Designing a nanobody against a DUF4189 protein

The target is a DUF4189 domain-containing protein from Oxalicibacterium faecigallinarum, and the sequence shown may be just one domain of it. The site is mostly helical, bordered by loops, and mixes hydrophobic, polar and charged side chains.

The target sequence: MTPAHRIALSLAFITPPAFAGNYATCILDKAPGTPYNAAANAVHQYCIAQYPDGYSAVVHGSGGSWLSASYKSGAECIQKKTVDTPSQRAVIMIGVACRRLYDGQSQ

The starting binder, a 118-residue nanobody: QVQLVESGGGLVQPGGSLRLSCVDSRSIDEDYIMNWYRQAPGKERELVAALVGDDFTYYADSVKGRFTISRDNAKNTVYLQMRDLKPEDTAVYYCNLQNLYSVDDDPWGQGTQVTVSS

This is the structural model for those sequences.
């Protein structure tokens, strides 16, 4: 009978909880770098098809509650996600998504 | 039917200033994008500035540093303060309110003419 060995459990998959995604996170994933306004509308159409409830399903400030929150504020999110984004509409879409995810309600 | 009323345009010399106003009978809150567009003769309408909530602003590169968008919620009024005006700023200026949760746009109003000429 061999002595019992303690198995070192290396769970390589203790990742942050899978973020299920929502319309705002879809915008922040797809809108950066968008070259012109028609392409920004295509990003919107893609994201609303995936997340039909749009912003009504996005809790204000919810991005800041994750263990690996990417940004400390909407302002930081905007600064980082709007880099090299020629489409004016895409920049606004990013701004709204950043503010919704990383800022609380101002009321 | 919503109607936005733009005012404050006029004729001004290069380097001058104007403040445009946009009055909406609706109560404006943080869930709206408040936009200023302009359209010069023979050109498409272009976004000039936007305000989302109390803290996010956007400006076209051509006006950045010269134009400031703001609002007065007590008066349901959005302003576009224009400084250091240039001949290429000549256009009809329109305001527009867009709900964050909808893709529908309000109908355009008549706008206000800004003419920059020596």
């Amino acid at each position: 009978m061999t002595p019992a060995h303690r198995i070192a459990l290396s769970l390589a998959f203790i990742t942050p909880p899978a973020f299920a995604g929502n319309y705002a996170t879809c915008i922040l994933d797809k809108a950066p770098g968008t070259p012109y306004n028609a392409a920004a509308n295509a990003v919107h159409q893609y994201c609303i098809a995936q997340y039909p409830d749009g912003y009504s399903a996005v809790v204000h400030g919810s991005g800041g509650s994750w263990l690996s929150a990417s940004y400390k504020s909407g302002a930081e999110c905007i600064q980082k996600k709007t880099v090299d984004t020629p489409s004016q509409r895409a920049v606004i879409m990013i701004g709204v998504a950043c503010r919704r995810l990383y800022d609380g309600q101002s009321q | 039917q919503v109607q936005l009323v733009e005012s404050g345009g006029g004729l001004v010399q290069p380097g001058g200033s104007l403040r445009l106003s946009c009055v909406d009978s609706r109560s404006i809150d943080e869930d709206y994008i408040m936009n200023w567009y302009r359209q010069a003769p023979g050109k498409e309408r272009e976004l000039v500035a936007a305000l989302v909530g109390d803290d996010f602003t956007y400006y076209a590169d051509s006006v950045k540093g010269r134009f400031t968008i703001s609002r007065d919620n007590a008066k349901n009024t959005v302003y576009l303060q224009m400084r250091d005006l240039k001949p290429e700023d000549t256009a009809v200026y329109y305001c527009n309110l867009q709900n964050l949760y909808s893709v529908d746009d309000d109908p355009w109003g008549q706008g206000t003419q800004v003419t920059v000429s020596s």

Every structure and binding outcome here is computed, and none is measured. Numbering runs sequentially along each chain, without an antibody scheme, and mutations always belong to the binder. The starting design, which the model cannot place reliably on the target, serves as the current lead until another surpasses it.

1. If I33L/F56L were made, would binding suffer? Yes, predicted binding declines. The mutations rearrange a hydrophobic side chain in CDR1 and remove an aromatic ring from CDR2. Neither version has a reliable pose, so contacts cannot explain the difference.

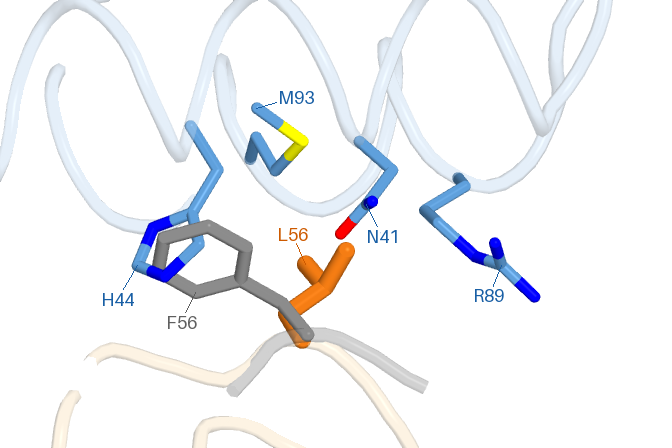
F56L near target N41, H44, R89 and M93, with the old binder laid onto the new pose, the old side chain gray, the new one orange and target residues blue. Dashes in these pictures mark polar contacts in a single prediction; the text goes by what most predictions agree on, which may be fewer bonds.

2. Does N35F/F56L/Q98R/L100W enhance binding? No, it is predicted to reduce it. This design adds bulk in CDR1, bulk and positive charge in CDR3, and again removes the CDR2 ring. Its placement remains uncertain, leaving no contacts to interpret, and the starting design stays.

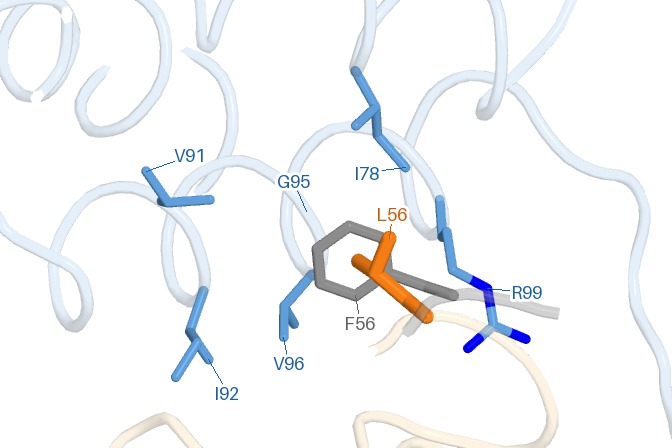
F56L with target I78, I92, V96 and R99.

3. Would D55E/D106G be worth keeping? Yes, predicted binding improves greatly, and this becomes the current lead. A well-defined pose appears, in which binder E55 in CDR2 forms a salt bridge with target R100 and a backbone hydrogen bond to target R99. Glutamate reaches one carbon farther than aspartate, which may bring its charge within range of the arginine. Binder G106 makes no lasting contact, but it could help by freeing CDR3 or removing a charge, so the credit cannot be divided.

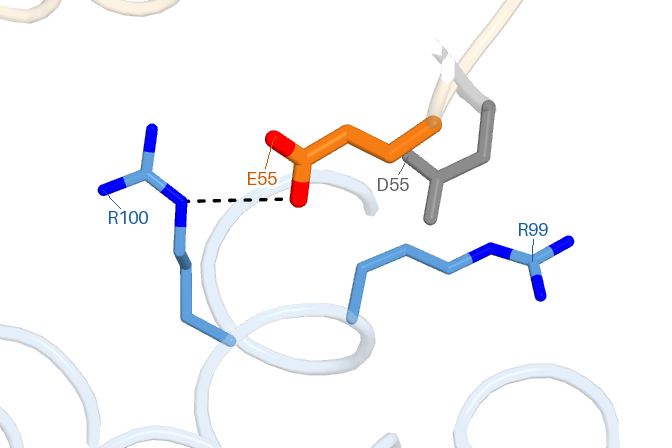
D55E with target R99 and R100, the old binder laid onto the new pose.

4. Does E30D/I33T/L100M/Y101N retain less affinity than the current lead? Yes, far less is predicted, and the pose becomes uncertain. In the lead, CDR3 residue L100 rests against target Y55 and V96. Binder Y101 lies against target Y23, H44, G54 and Y55, hydrogen bonding to H44 and Y55. Asparagine is too small to cover that surface, a plausible cause, although the CDR1 mutations also alter residues near the target.

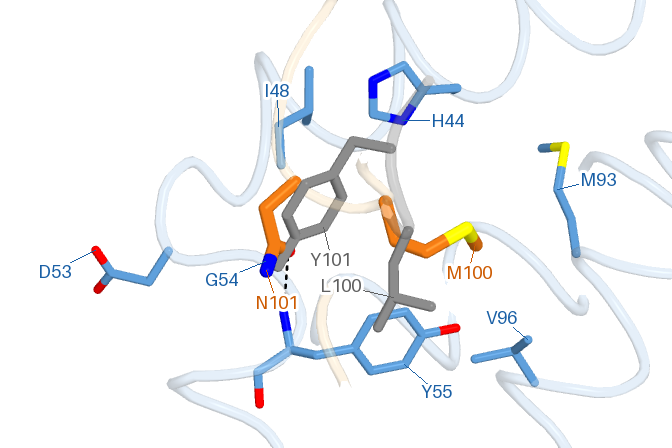
Y101N and L100M with target H44, I48, Y55 and V96.

5. Should we expect N99D/Y101W to keep, gain or lose binding? It is likely to lose a great deal, and no dependable pose remains. Binder N99 has no lasting target contact, so suspicion falls on Y101. Tryptophan is still aromatic, but it is larger and lacks the hydroxyl that probably bonds to the backbone of target Y55. The new charge at binder position 99 could also contribute.

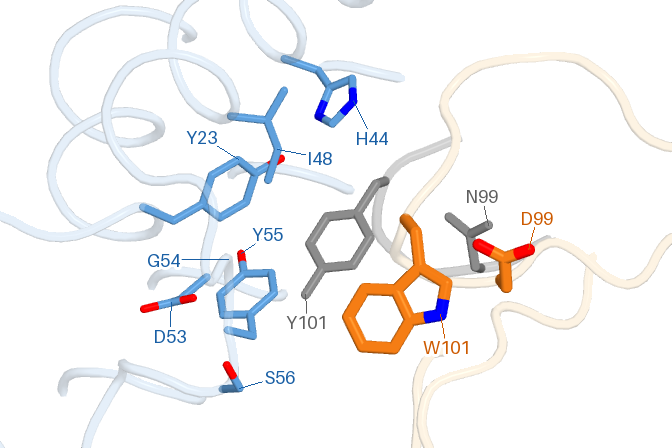
Y101W and N99D laid onto the earlier design's pose, with target Y23, H44, I48 and Y55.

6. With A50P/F56V, would binding suffer? Yes, severely, according to the model, which can no longer place the binder. In the lead, binder F56 lies over target I78, I92 and G95, where glycine's lack of a side chain leaves room for a flat ring. Valine probably cannot fill that space. Binder A50 only grazes target I92, but proline there could distort the strand entering CDR2.

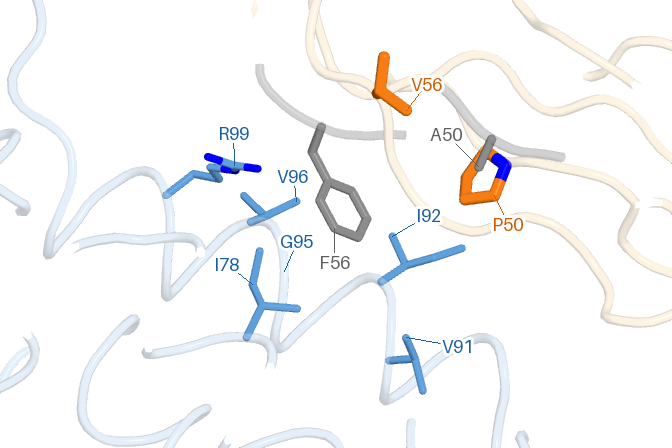
F56V and A50P laid onto the earlier design's pose, with target I78, I92 and G95.

7. Does F56L/Y58Q strengthen binding? No, predicted binding falls sharply, and the pose is lost. Both mutations remove CDR2 rings. Beside F56, binder Y58 covers target Q88, V91 and I92 and hydrogen bonds to Q88. Leucine stays hydrophobic and glutamine can still hydrogen bond, but neither offers a broad face to lay against the helix.

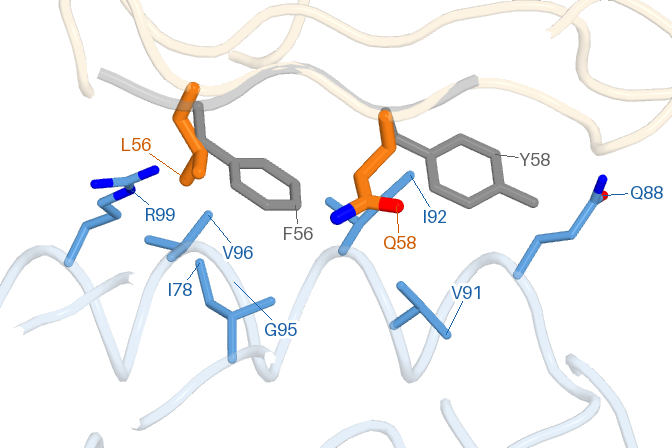
F56L and Y58Q laid onto the earlier design's pose, with target I78, Q88, V91 and I92.

8. If Y101W/V103I were adopted, would it be worth keeping? No, computed binding drops steeply, with no settled pose. Binder V103, which touches target N41, grows by only one carbon. Tryptophan at binder position 101 has now fared badly with two different partners, suggesting that the site around target H44 and Y55 needs more than just an aromatic ring.

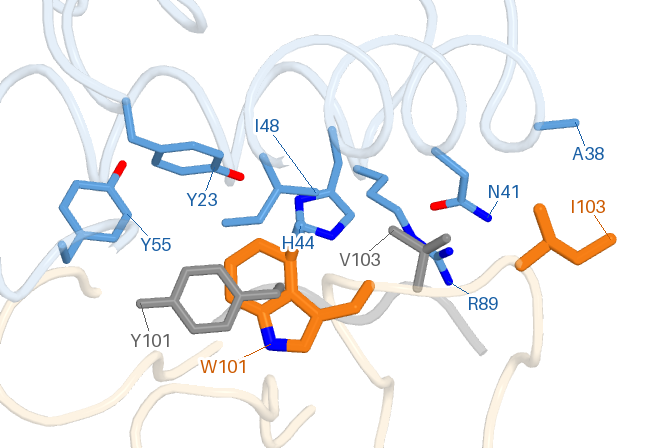
Y101W and V103I with target Y23, N41, H44 and Y55.

9. Does D31E/F56P/Y58A/S102R hold less affinity than the current lead? Yes, much less in the prediction, and its position is unresolved. The lead uses binder D31 for a salt bridge with target R100 and binder S102 for a backbone hydrogen bond to target R89. Arginine at 102 could repel that target arginine, but stripping away both CDR2 rings might alone account for the loss.

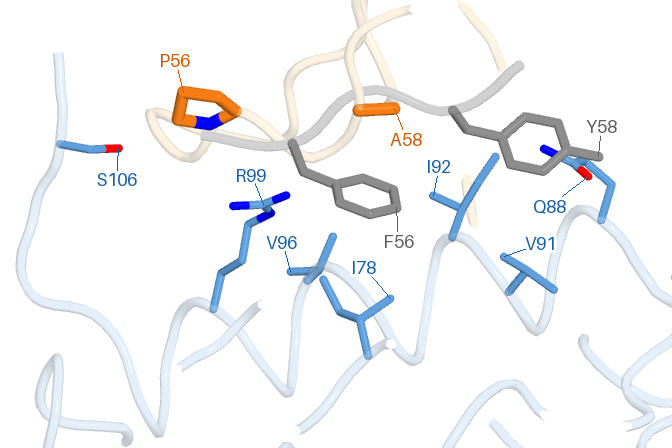
F56P and Y58A with target I78, Q88, V91 and I92.

10. Is E30D/N99H expected to keep, gain or lose binding? It is likely to gain, and it becomes the current lead. Binder D30 keeps the backbone hydrogen bond that E30 makes to target R100, along with the negative charge. Binder H99 brushes target R89, where asparagine has no lasting contact, and binder I33 settles against target I92. A snugger fit may explain the gain, though neither mutation is tested alone.

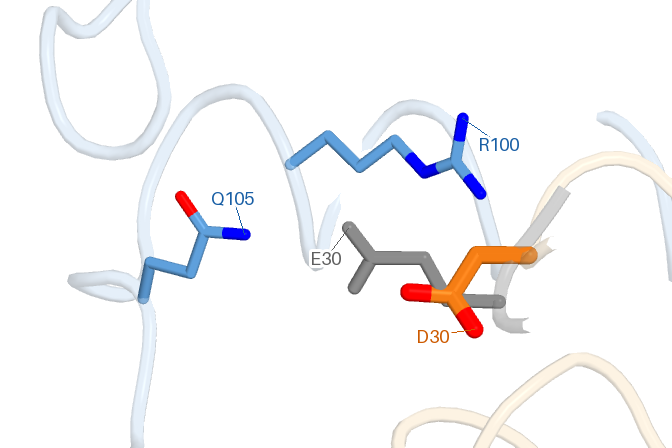
E30D with target R100 and Q105.

11. If E55D/Y58F/L100T/S102A were made, would binding suffer? Yes, the predicted loss is large, and the binder has no reliable placement. Each modest mutation trims a contact residue. Binder position 55 loses reach toward target R100, 58 loses the hydroxyl that likely bonds to target Q88, and 100 loses hydrophobic surface against target Y55 and V96. Binder S102 bonds through its backbone, so alanine there may matter less.

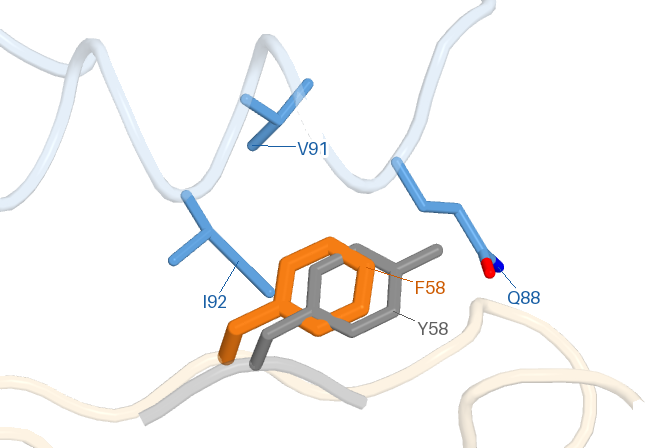
Y58F with target Q88, V91 and I92.

12. Does D30Y/A50I enhance binding? No, it is predicted to reduce it greatly, leaving the pose in doubt. Tyrosine removes a negative charge from CDR1, where D30 hydrogen bonds to target R100. Binder A50 already sits against target I92 in this lead, so the larger isoleucine may push the surfaces apart.

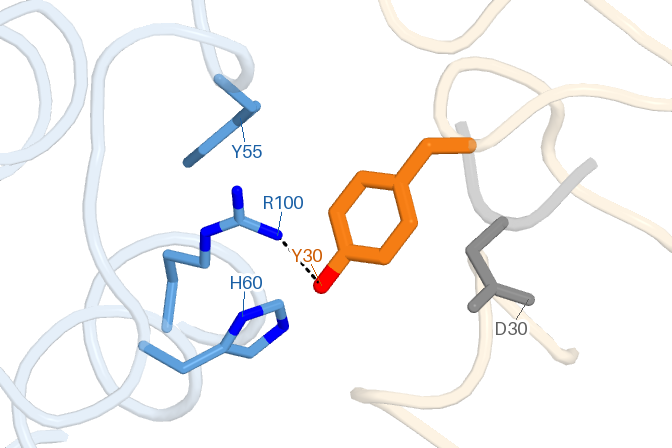
D30Y with target Y55, H60 and R100.

13. Would F56S/Y101Q be worth adopting? No, modelled binding declines steeply, and no clear pose survives. Binder F56 covers the patch around target I78 and I92, while binder Y101 now lies against target Y23, H44, I48 and Y55. Smaller polar side chains probably leave both patches poorly filled, weakening CDR2 and CDR3 at once.

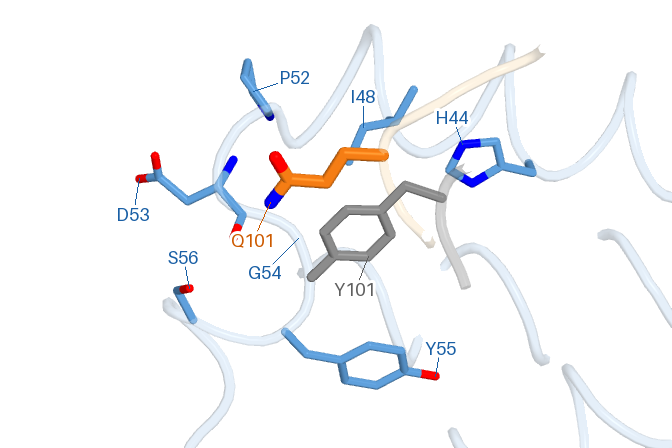
Y101Q with target H44, I48, G54 and Y55.

14. Does I28V/M34H/V103T/D105P retain less affinity than the current lead? No, it is predicted to hold more, and it takes over as the lead. Binder positions 28, 34 and 105 have no lasting target contact before or after. Binder T103 still touches target N41 but loses valine's contact with target Q45, and binder I33 and A50 ease away from target I92. The contacts do not explain the gain. Threonine may suit its polar neighbors, or proline may stiffen CDR3.

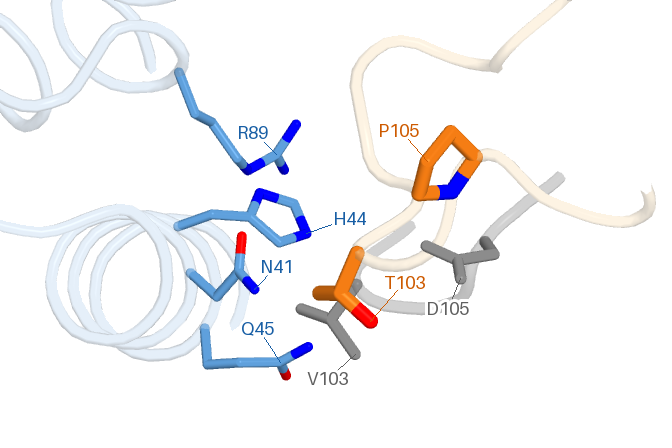
V103T and D105P with target N41, H44, Q45 and R89.

15. What should we expect of D30W/Y58E: binding kept, gained or lost? A large loss is likely, and the model finds no convincing pose. Tryptophan replaces the CDR1 acid beside target R100 with a bulky, neutral ring. Glutamate replaces the CDR2 ring covering target V91 and I92, putting a charge where burial would be costly. Either could be responsible.

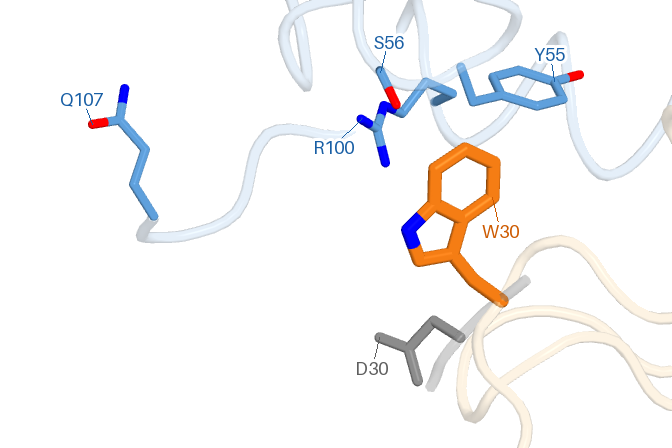
D30W with target Y55, S56, R100 and Q107.

16. Would binding suffer under I33W/A50F/D54Q/Y58T? Yes, heavily, in the prediction, and the pose dissolves. Binder I33 and A50 only graze target I92, yet that need not mean there is room for large rings. Threonine also removes most of the surface that binder Y58 lays on the helix, and glutamine alters binder D54, which hydrogen bonds to target S106.

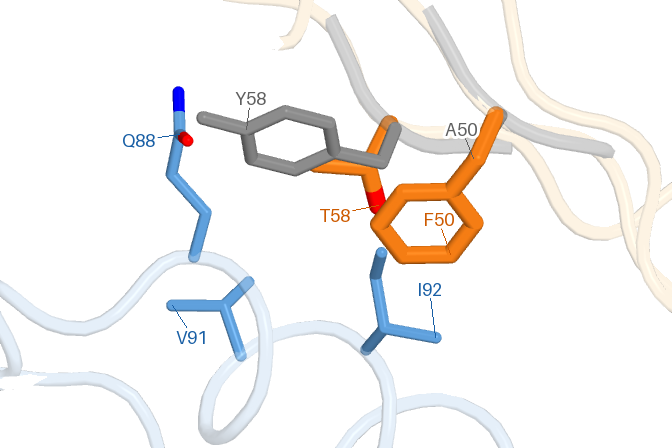
Y58T and A50F laid onto the earlier design's pose, with target Q88, V91 and I92.

17. Does V52I/E55N improve binding? No, predicted binding is much weaker, with no trustworthy pose. Asparagine is shorter than binder E55 and uncharged, so it cannot form the salt bridge to target R100. Since aspartate here also appears only in poorly placed designs, both length and charge may matter. Isoleucine could additionally crowd target V96, which binder V52 already touches.

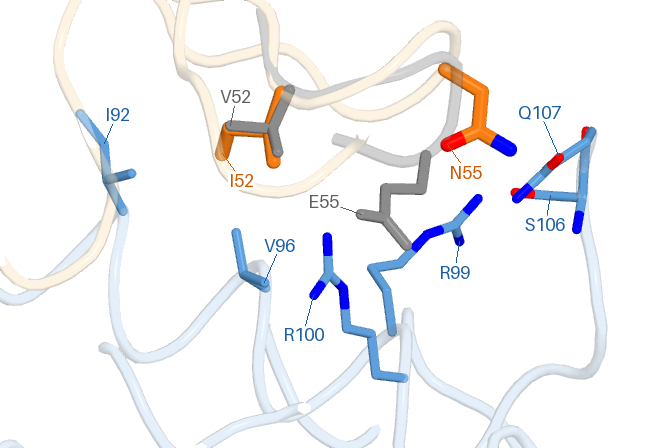
E55N and V52I laid onto the earlier design's pose, with target V96, R99 and R100.

18. If D31S/T103D were adopted, would it be worth keeping? No, predicted binding falls a long way, although the pose can still be read. Binder D103 trades threonine's contact with target N41 for a hydrogen bond to target Q45. Binder S31 loses the salt bridge to target R100, and the unmutated D30 and E55 let go of that arginine too. The acidic cluster seems to work as a unit, and the new hydrogen bond does not compensate.

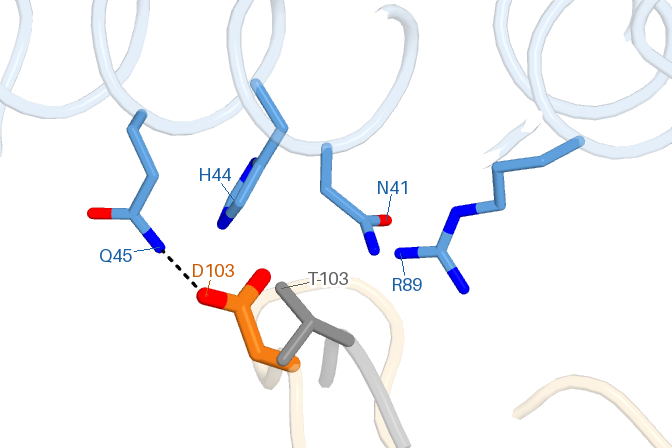
T103D with target N41, H44, Q45 and R89.

19. Does D30Q/F56L/L100F/S102K retain less affinity than the current lead? Yes, far less is expected, and its placement is uncertain. The design removes an acid near target R100 and the ring over target I78 and I92. It also enlarges binder L100, which fits against target Y55 and V96, and adds a positive charge beside target R89. Any of these could hurt.

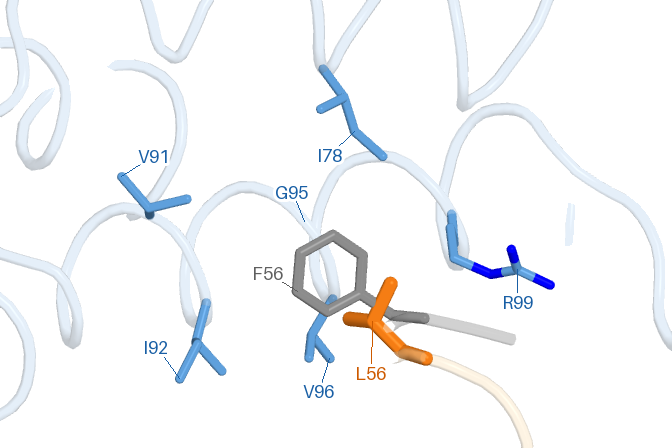
F56L with target I78, I92, G95 and V96.

The best design overall is design 14, predicted to bind far better than the start. It carries I28V/E30D/M34H/D55E/N99H/V103T/D105P/D106G.

Its sequence: QVQLVESGGGLVQPGGSLRLSCVDSRSVDDDYIHNWYRQAPGKERELVAALVGDEFTYYADSVKGRFTISRDNAKNTVYLQMRDLKPEDTAVYYCNLQHLYSTDPGPWGQGTQVTVSS

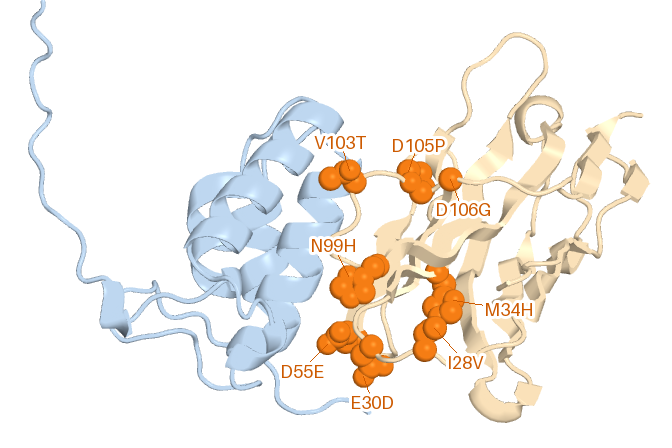
The final complex, with the target pale blue, the binder pale orange and the side chains that differ from the start shown as orange spheres.

What does this target want from a binder? The predictions favor acidic residues gathered around target R100: binder D31 and the longer E55 for salt bridges, with D30 adding a backbone hydrogen bond. They favor CDR2 rings on the hydrophobic surface, with binder F56 over target I78, I92 and G95, and binder Y58 over target Q88, V91 and I92. Binder V52 against target V96, D54 bonded to target S106 and framework L47 against target Q88 support them.

In CDR3, the predictions favor leucine at 100 against target Y55 and V96, and tyrosine at 101, which combines packing and hydrogen bonding around target H44. Small, uncharged residues suit binder positions 102 and 103, beside target R89 and N41.

They disfavor neutralizing the acids, replacing the rings, adding bulk at binder position 50 and putting positive charge at 102. Because every design changes several residues together, these preferences are inferences from recurring patterns.